# Mutations in a minibinder against an Algoriphagus HPt domain-containing protein

The target was an HPt domain-containing protein from Algoriphagus.

Target sequence: METPSLHYLKELSCGNKLFEKKILKLLIEELPMEYNTYQQAIDSNNYFWASETVHRIKHKIAFFQMQNALNVTEKHELALRSGKLNFQEEFQDIVAKILKFLPERPE

Starting binder sequence: MKFEKDLTIKQKKLILEYIIAMLSEGSPDPKKVAELMKKLGVKNEEEVEKFIKFDKEVIASAAQLYKQ

Structure prediction before any mutation:
């Protein structure tokens, strides 16, 4: 079972706490909003918009050391570009797991 | 392609700007991507994304310059 971790972000930051905090702040603040946007796009059958939103979410998923999640996310993005919903449930589960892992507000 | 310690300070700042833009706006401005490609000597946009997302030594080197 693949679980989210901040170890990669900490390695990338290499002791620069300002960078680490900046990236973490962006993850905490923007991922929930982007996921809500994704849900709105899906509910509106706007799969192009959903695909663009999944693309933005993919960049954030990359920081959680979840390679399988990245692969699923890319497949869902491509499916949406073709007007298909393949991997939707898997993608939703991934984002829900990450949102549960993150604190509600940045420090 | 040169992805080692020889990146200039200007190149590192462009990488930081790109990472923050990707996280904040989703899709980087195509002009910024083209500028980064030219400065880094890469041939296509896919290489830029792979370089930035998966080369932790490049990102860590650039991260050392973050002040704000």
């Amino acid at each position: 079972m693949e679980t989210p971790s901040l170890h990669y972000l900490k390695e990338l930051s290499c002791g620069n706490k300002l960078f680490e905090k900046k990236i973490l702040k962006l993850l905490i603040e923007e991922l929930p909003m982007e996921y809500n946007t994704y849900q709105q796009a899906i509910d509106s059958n706007n799969y192009f918009w959903a695909s663009e939103t999944v693309h933005r979410i993919k960049h954030k998923i990359a920081f959680f050391q979840m390679q399988n999640a990245l692969n699923v996310t890319e497949k869902h993005e491509l499916a949406l570009r073709s007007g298909k919903l393949n991997f939707q449930e898997e993608f939703q589960d991934i984002v829900a797991k990450i949102l549960k892992f993150l604190p509600e507000r940045p420090e | 392609m040169k992805f080692e310690k020889d990146l200039t300070i200007k190149q590192k700042k462009l990488i930081l700007e790109y990472i923050i833009a990707m996280l904040s706006e989703g899709s980087p401005d195509p002009k910024k991507v083209a500028e980064l490609m030219k400065k880094l000597g890469v041939k296509n946009e896919e290489e830029v994304e792979k370089f930035i997302k998966f080369d932790k030594e490049v990102i860590a080197s650039a991260a050392q310059l973050y002040k704000q």

All structures, and all gains, losses and neutral effects described here, were computed rather than measured.

## E25→G

Against the starting design, E25→G was predicted to bind more strongly. This binder loop glutamate had only grazed target R56, and glycine lay loosely near target E30, E34, R56 and K60. Removing a negative charge near the target's glutamates may have eased repulsion. Elsewhere, binder E49 gained a hydrogen bond to target H55, while binder Q64 lost one to the backbone of target C14. The mutant became the running best.

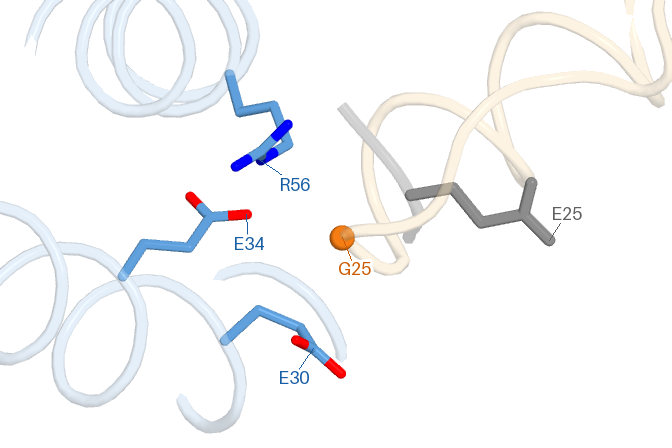
E25→G with target E30, E34 and R56, showing the old side chain in gray, the new residue in orange and target residues in blue. In every panel, a dashed line is a polar contact in that particular model; the discussion ignores those that don't recur across predictions.

## E49→N and Q64→E

With E49→N and Q64→E in place, predicted binding was far worse. In the running best, E49 in helix 3 had hydrogen-bonded to target H55 and rested against target H59, while Q64 in helix 4 bonded to the backbone of target S13. The mutant could not be placed reliably, and the cost of removing one charge could not be separated from that of adding the other.

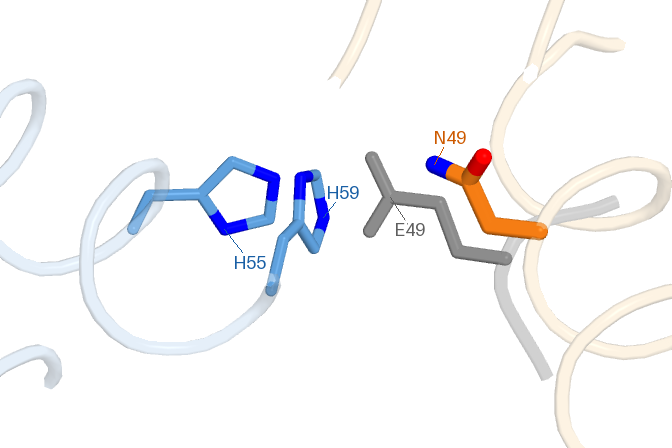
E49→N with target H55 and H59.

## Y66→L

The model estimated that Y66→L greatly diminished binding. The tyrosine, in the loop near the binder's C-terminus, had lain against target L18, F19 and K22. No dependable complex emerged with leucine, which is hydrophobic too but may have been unable to cover the same surface as a broad aromatic ring.

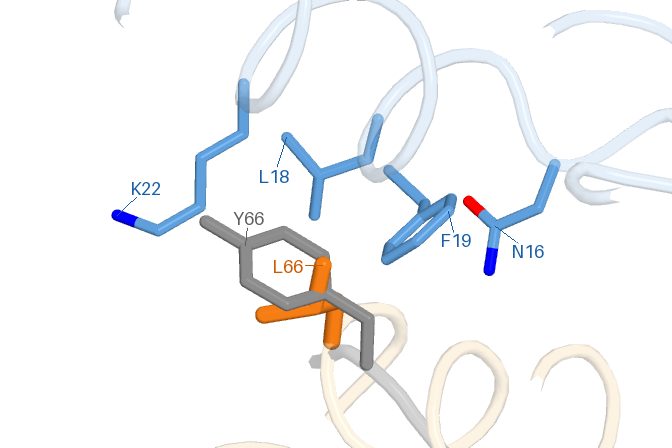
Y66→L with target N16, L18, F19 and K22.

## E49→Y

Compared with the running best, E49→Y gave weaker predicted binding. Tyrosine kept the contact with target H59 but lost the hydrogen bond to target H55, while binder Q64 regained its bond to the backbone of target C14. An acidic group probably suited these histidines, which can donate hydrogen bonds and carry positive charge, better than a neutral ring.

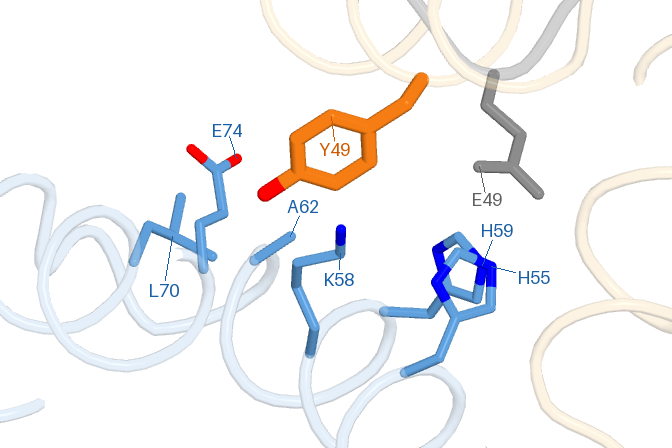
E49→Y with target residues including H55, K58, H59 and A62.

## A60→D and Y66→L

Carrying A60→D and Y66→L, the binder was expected to bind far worse. A60 in helix 4 had sat against target L12, and binder Y66 against target L18, F19 and K22; the mutant's own contacts were too uncertain to read. Since Y66→L had been very damaging alone, the pair said little about the aspartate.

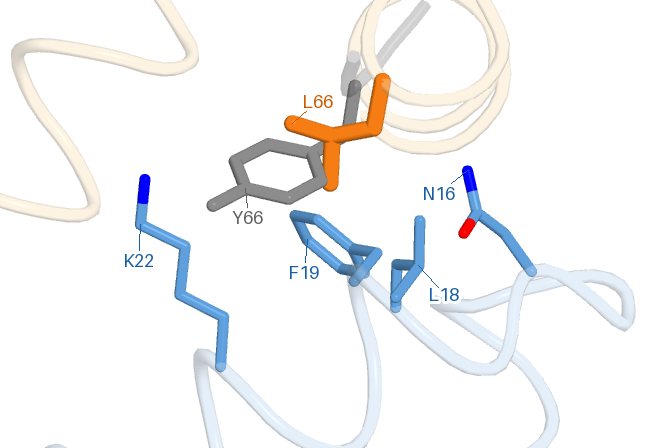
The Y66→L mutation of this pair, with target N16, L18, F19 and K22.

## M22→A

By the model's estimate, M22→A reduced binding. Both methionine and alanine at this helix 1 position touched target H59, so no lost partner explained the result. A methyl group presumably covered less of the histidine ring than the larger side chain had.

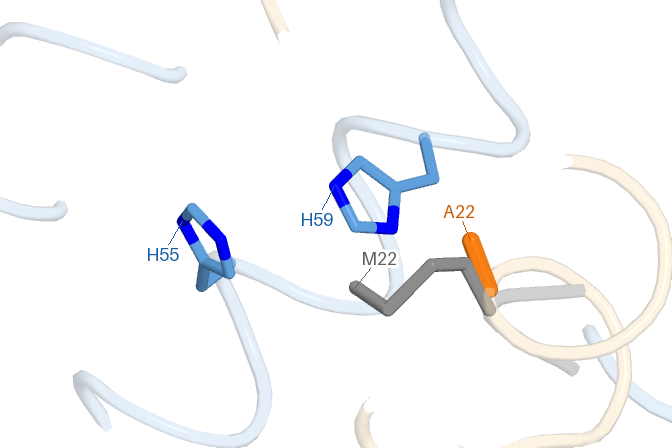
M22→A with target H55 and H59.

## Q64→E and Y66→L

Relative to the running best, Q64→E with Y66→L was predicted to be far weaker, and its position on the target was unresolved. The pair removed both the amide that had bonded to the backbone of target S13 and the ring that had covered target L18, F19 and K22. Charged glutamate cannot donate a hydrogen bond as glutamine can, but Y66→L alone could have accounted for the decline.

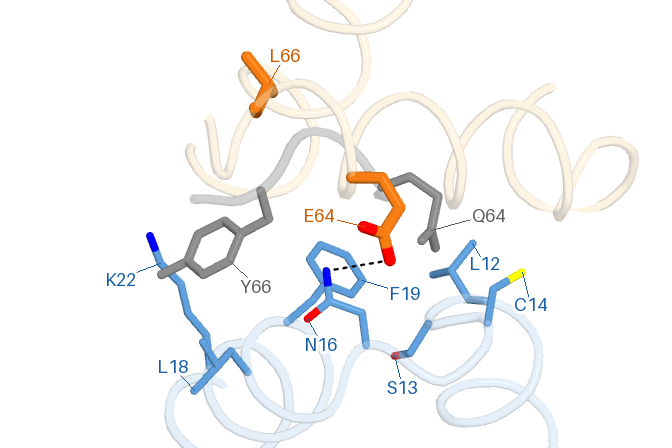
Q64→E and Y66→L with target residues including S13, C14, L18, F19 and K22.

## I19→Q and L23→E

With I19→Q and L23→E in helix 1, computed binding was far worse, and no trustworthy arrangement was found. Binder L23 had nestled among target I23, L26, H59, K60 and F63, with a backbone hydrogen bond to K60, whereas binder I19 only brushed target I23 and F63. Burying a carboxylate in that largely nonpolar pocket would probably have been costly, but neither mutation was isolated, and either could have contributed.

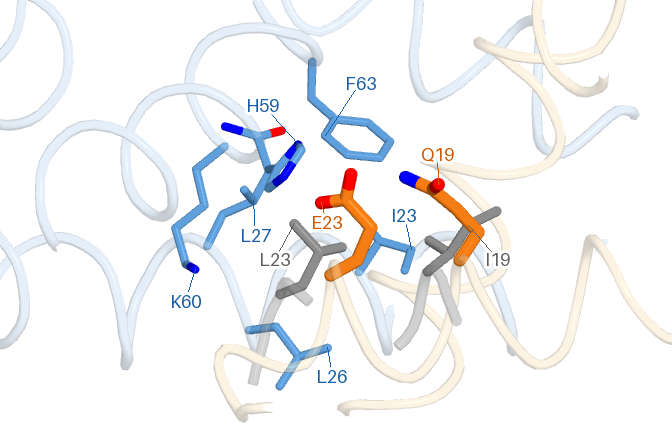
L23→E and I19→Q laid onto the earlier design's pose, with target I23, L26, L27, H59, K60 and F63.

## E49→M

The model indicated that E49→M weakened binding. Like tyrosine, methionine stayed against target H59 without bonding to target H55, and a new contact between binder I20 and target K22 did not compensate. This again suggested that packing alone could not replace the acidic group.

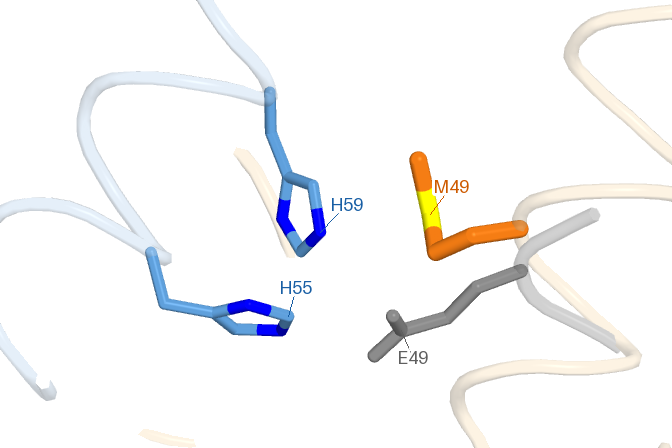
E49→M with target H55 and H59.

## K39→E

Set against the running best, K39→E was predicted to bind more strongly. Neither lysine nor glutamate at this helix 2 position made a lasting contact with the target, so the contacts did not explain the gain. The charge reversal may have acted through longer-range electrostatics or the binder's own fold. It joined E25→G in the running best.

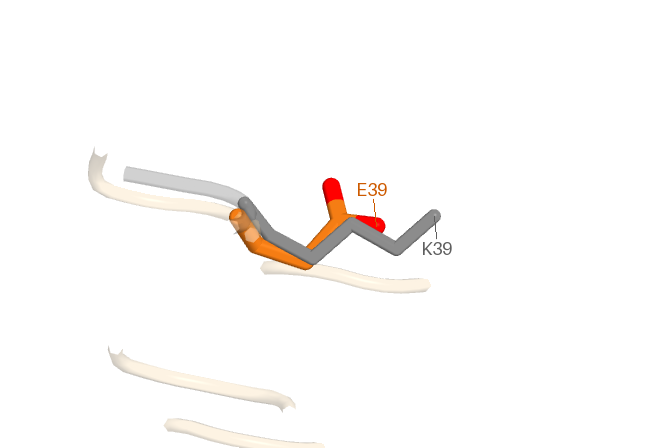
K39→E, with no target residue near enough to be drawn.

## I19→F and I59→K

Once I19→F and I59→K were introduced, predicted binding was far worse. Binder I19 in helix 1 had only skimmed target F63, while binder I59 in helix 4 had leaned on target L12. The mutant's placement was too doubtful to show new contacts. Lysine would have brought a charge beside a nonpolar leucine, and phenylalanine may have crowded its neighbours, but their effects could not be told apart.

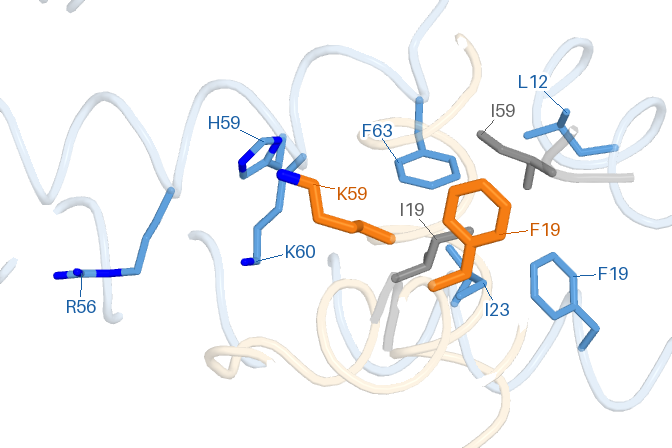
I59→K and I19→F laid onto the earlier design's pose, with target residues including L12, F19, I23 and F63.

## Y66→M

The model estimated that Y66→M sharply diminished binding. In the running best, Y66 had contacted target L18, F19 and K22 and made a backbone hydrogen bond to target N16; the mutant had no well-defined binding mode. That neither leucine nor methionine could stand in for tyrosine pointed to a need for its ring, and perhaps its hydroxyl, beyond simple hydrophobicity.

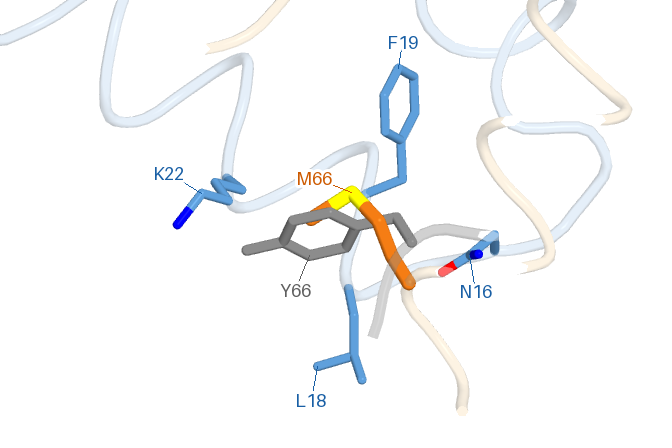
Y66→M with target N16, L18, F19 and K22.

## A60→D

Beside the running best, A60→D alone was predicted to be far weaker. The alanine's methyl group had rested on target L12, and with aspartate no reliable complex was obtained. A larger, charged side chain probably fitted poorly against that leucine, where it would have had to shed water. Aspartate also favors helices less than alanine does, and may have unsettled the binder's helix 4.

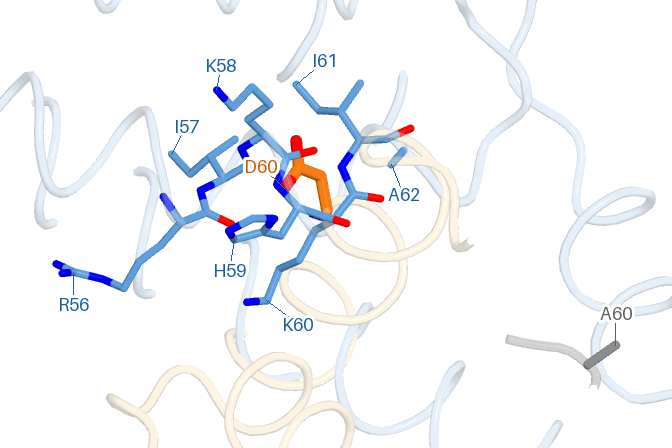
A60→D laid onto the earlier design's pose, with target residues R56 through A62.

## L23→F and I59→E

With L23→F and I59→E in place, the binder was expected to bind far worse, and it could not be positioned with any certainty. Binder L23 had filled the pocket formed by target I23, L26, H59, K60 and F63, and binder I59 had covered target L12. A rigid ring may have been too bulky for the pocket, and glutamate too polar for the leucine. Both charges tried at position 59 came with a second mutation, so neither was shown to be harmful by itself.

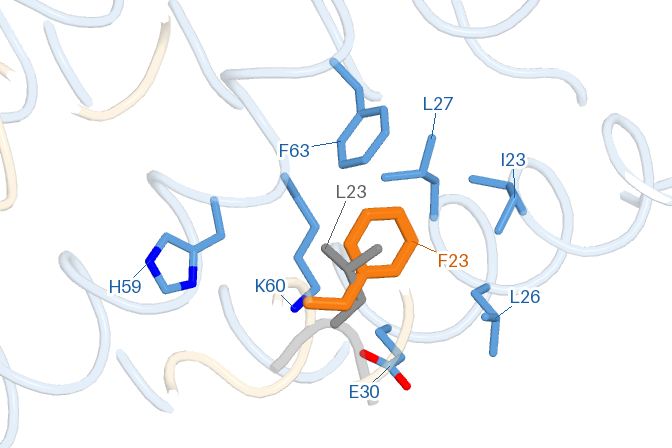
The L23→F mutation of this pair, with target residues including I23, L26, H59, K60 and F63.

## F54→K

According to the model, F54→K boosted binding. The phenylalanine in binder helix 3 had lain against target H59, A62 and F63 and made a backbone hydrogen bond to target Y8. Lysine kept no persistent contact with the target, and binder K56 also came away from target L12. These losses did not explain the gain, though a lysine facing solvent may have let the binder settle differently. The mutation was carried forward with E25→G and K39→E.

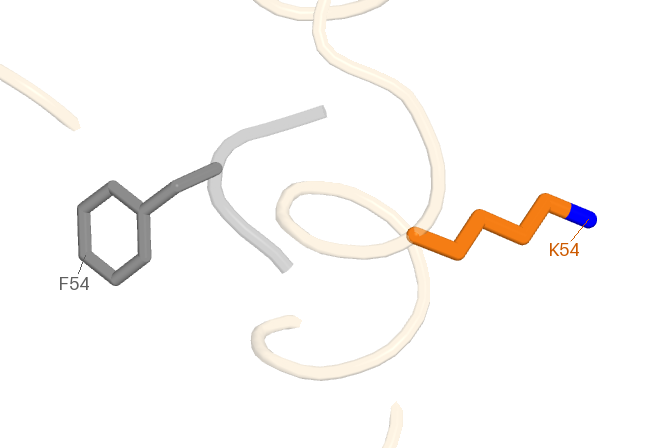
F54→K, with the old binder laid onto the new pose and no target residue near enough to be drawn.

## E49→D

Compared with the running best, E49→D was about equivalent in predicted binding. Glutamate had by then hydrogen-bonded to both target H55 and H59, whereas the shorter aspartate made only glancing contact with H59. Since neutral tyrosine and methionine had each fared worse in an earlier background, the negative charge may have mattered more than the hydrogen bonds themselves. The running best kept E49.

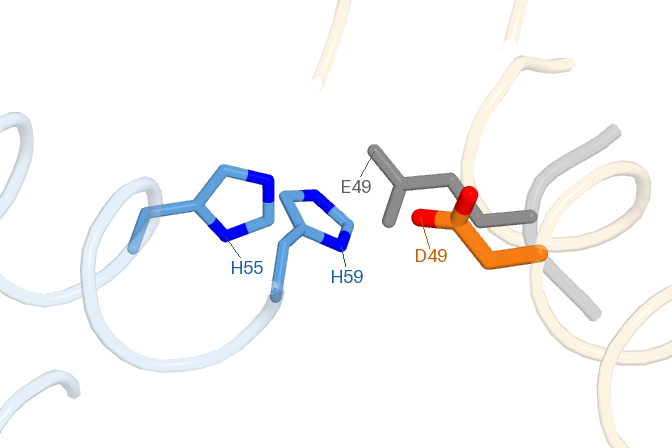
E49→D with target H55 and H59.

## M22→V and G25→R

Carrying M22→V and G25→R, the binder was predicted to bind better. Valine preserved the contact that methionine had made with target H59. In the binder's loop, where glycine had merely approached target E30 and E34, arginine formed a salt bridge with E30 and lay along target M33. A positive charge plausibly suited this acidic patch, in keeping with the earlier benefit of removing glutamate, although the gain could not be assigned to either mutation alone. Both entered the running best.

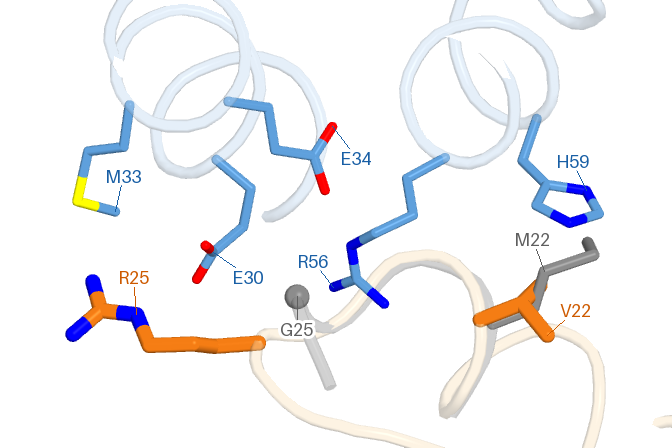
G25→R and M22→V with target E30, M33, E34, R56 and H59.

## The final design and what the predictions favored

The best design overall carried M22→V, E25→R (by way of glycine), K39→E and F54→K. It was predicted to bind far better than the starting design, and its interface was modelled with confidence.

Final binder sequence: MKFEKDLTIKQKKLILEYIIAVLSRGSPDPKKVAELMKELGVKNEEEVEKFIKKDKEVIASAAQLYKQ

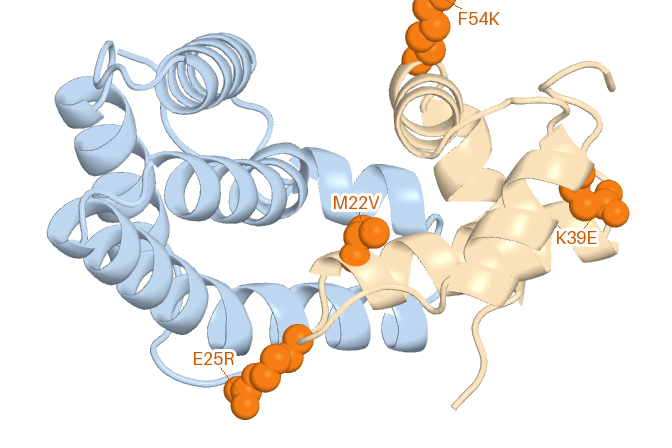
The whole final complex, with the target in pale blue, the binder in pale orange and the side chains that differ from the start as orange spheres.

The predictions favored a binder that covered the target's nonpolar surfaces with closely fitting side chains. The clearest cases were tyrosine at binder position 66, over target L18, F19 and K22, and a small alanine at 60, against target L12. Binder L23 in the pocket around target I23, L26 and F63, binder I59 on target L12, and the amide of binder Q64 at the backbone of target S13 also appeared worth keeping, though they were only mutated in pairs.

Around this core, the predictions favored an acidic residue at binder position 49 near target H55 and H59, a nonpolar side chain larger than alanine at 22, and a nonacidic, probably positive one at 25 facing target E30. Binder E39 and K54 were preferred for reasons the contacts did not reveal. The changes to avoid were leucine or methionine at 66, aspartate at 60 and neutral replacements at 49, along with, less certainly, charge at 23, 59 or 64 and added bulk at 23.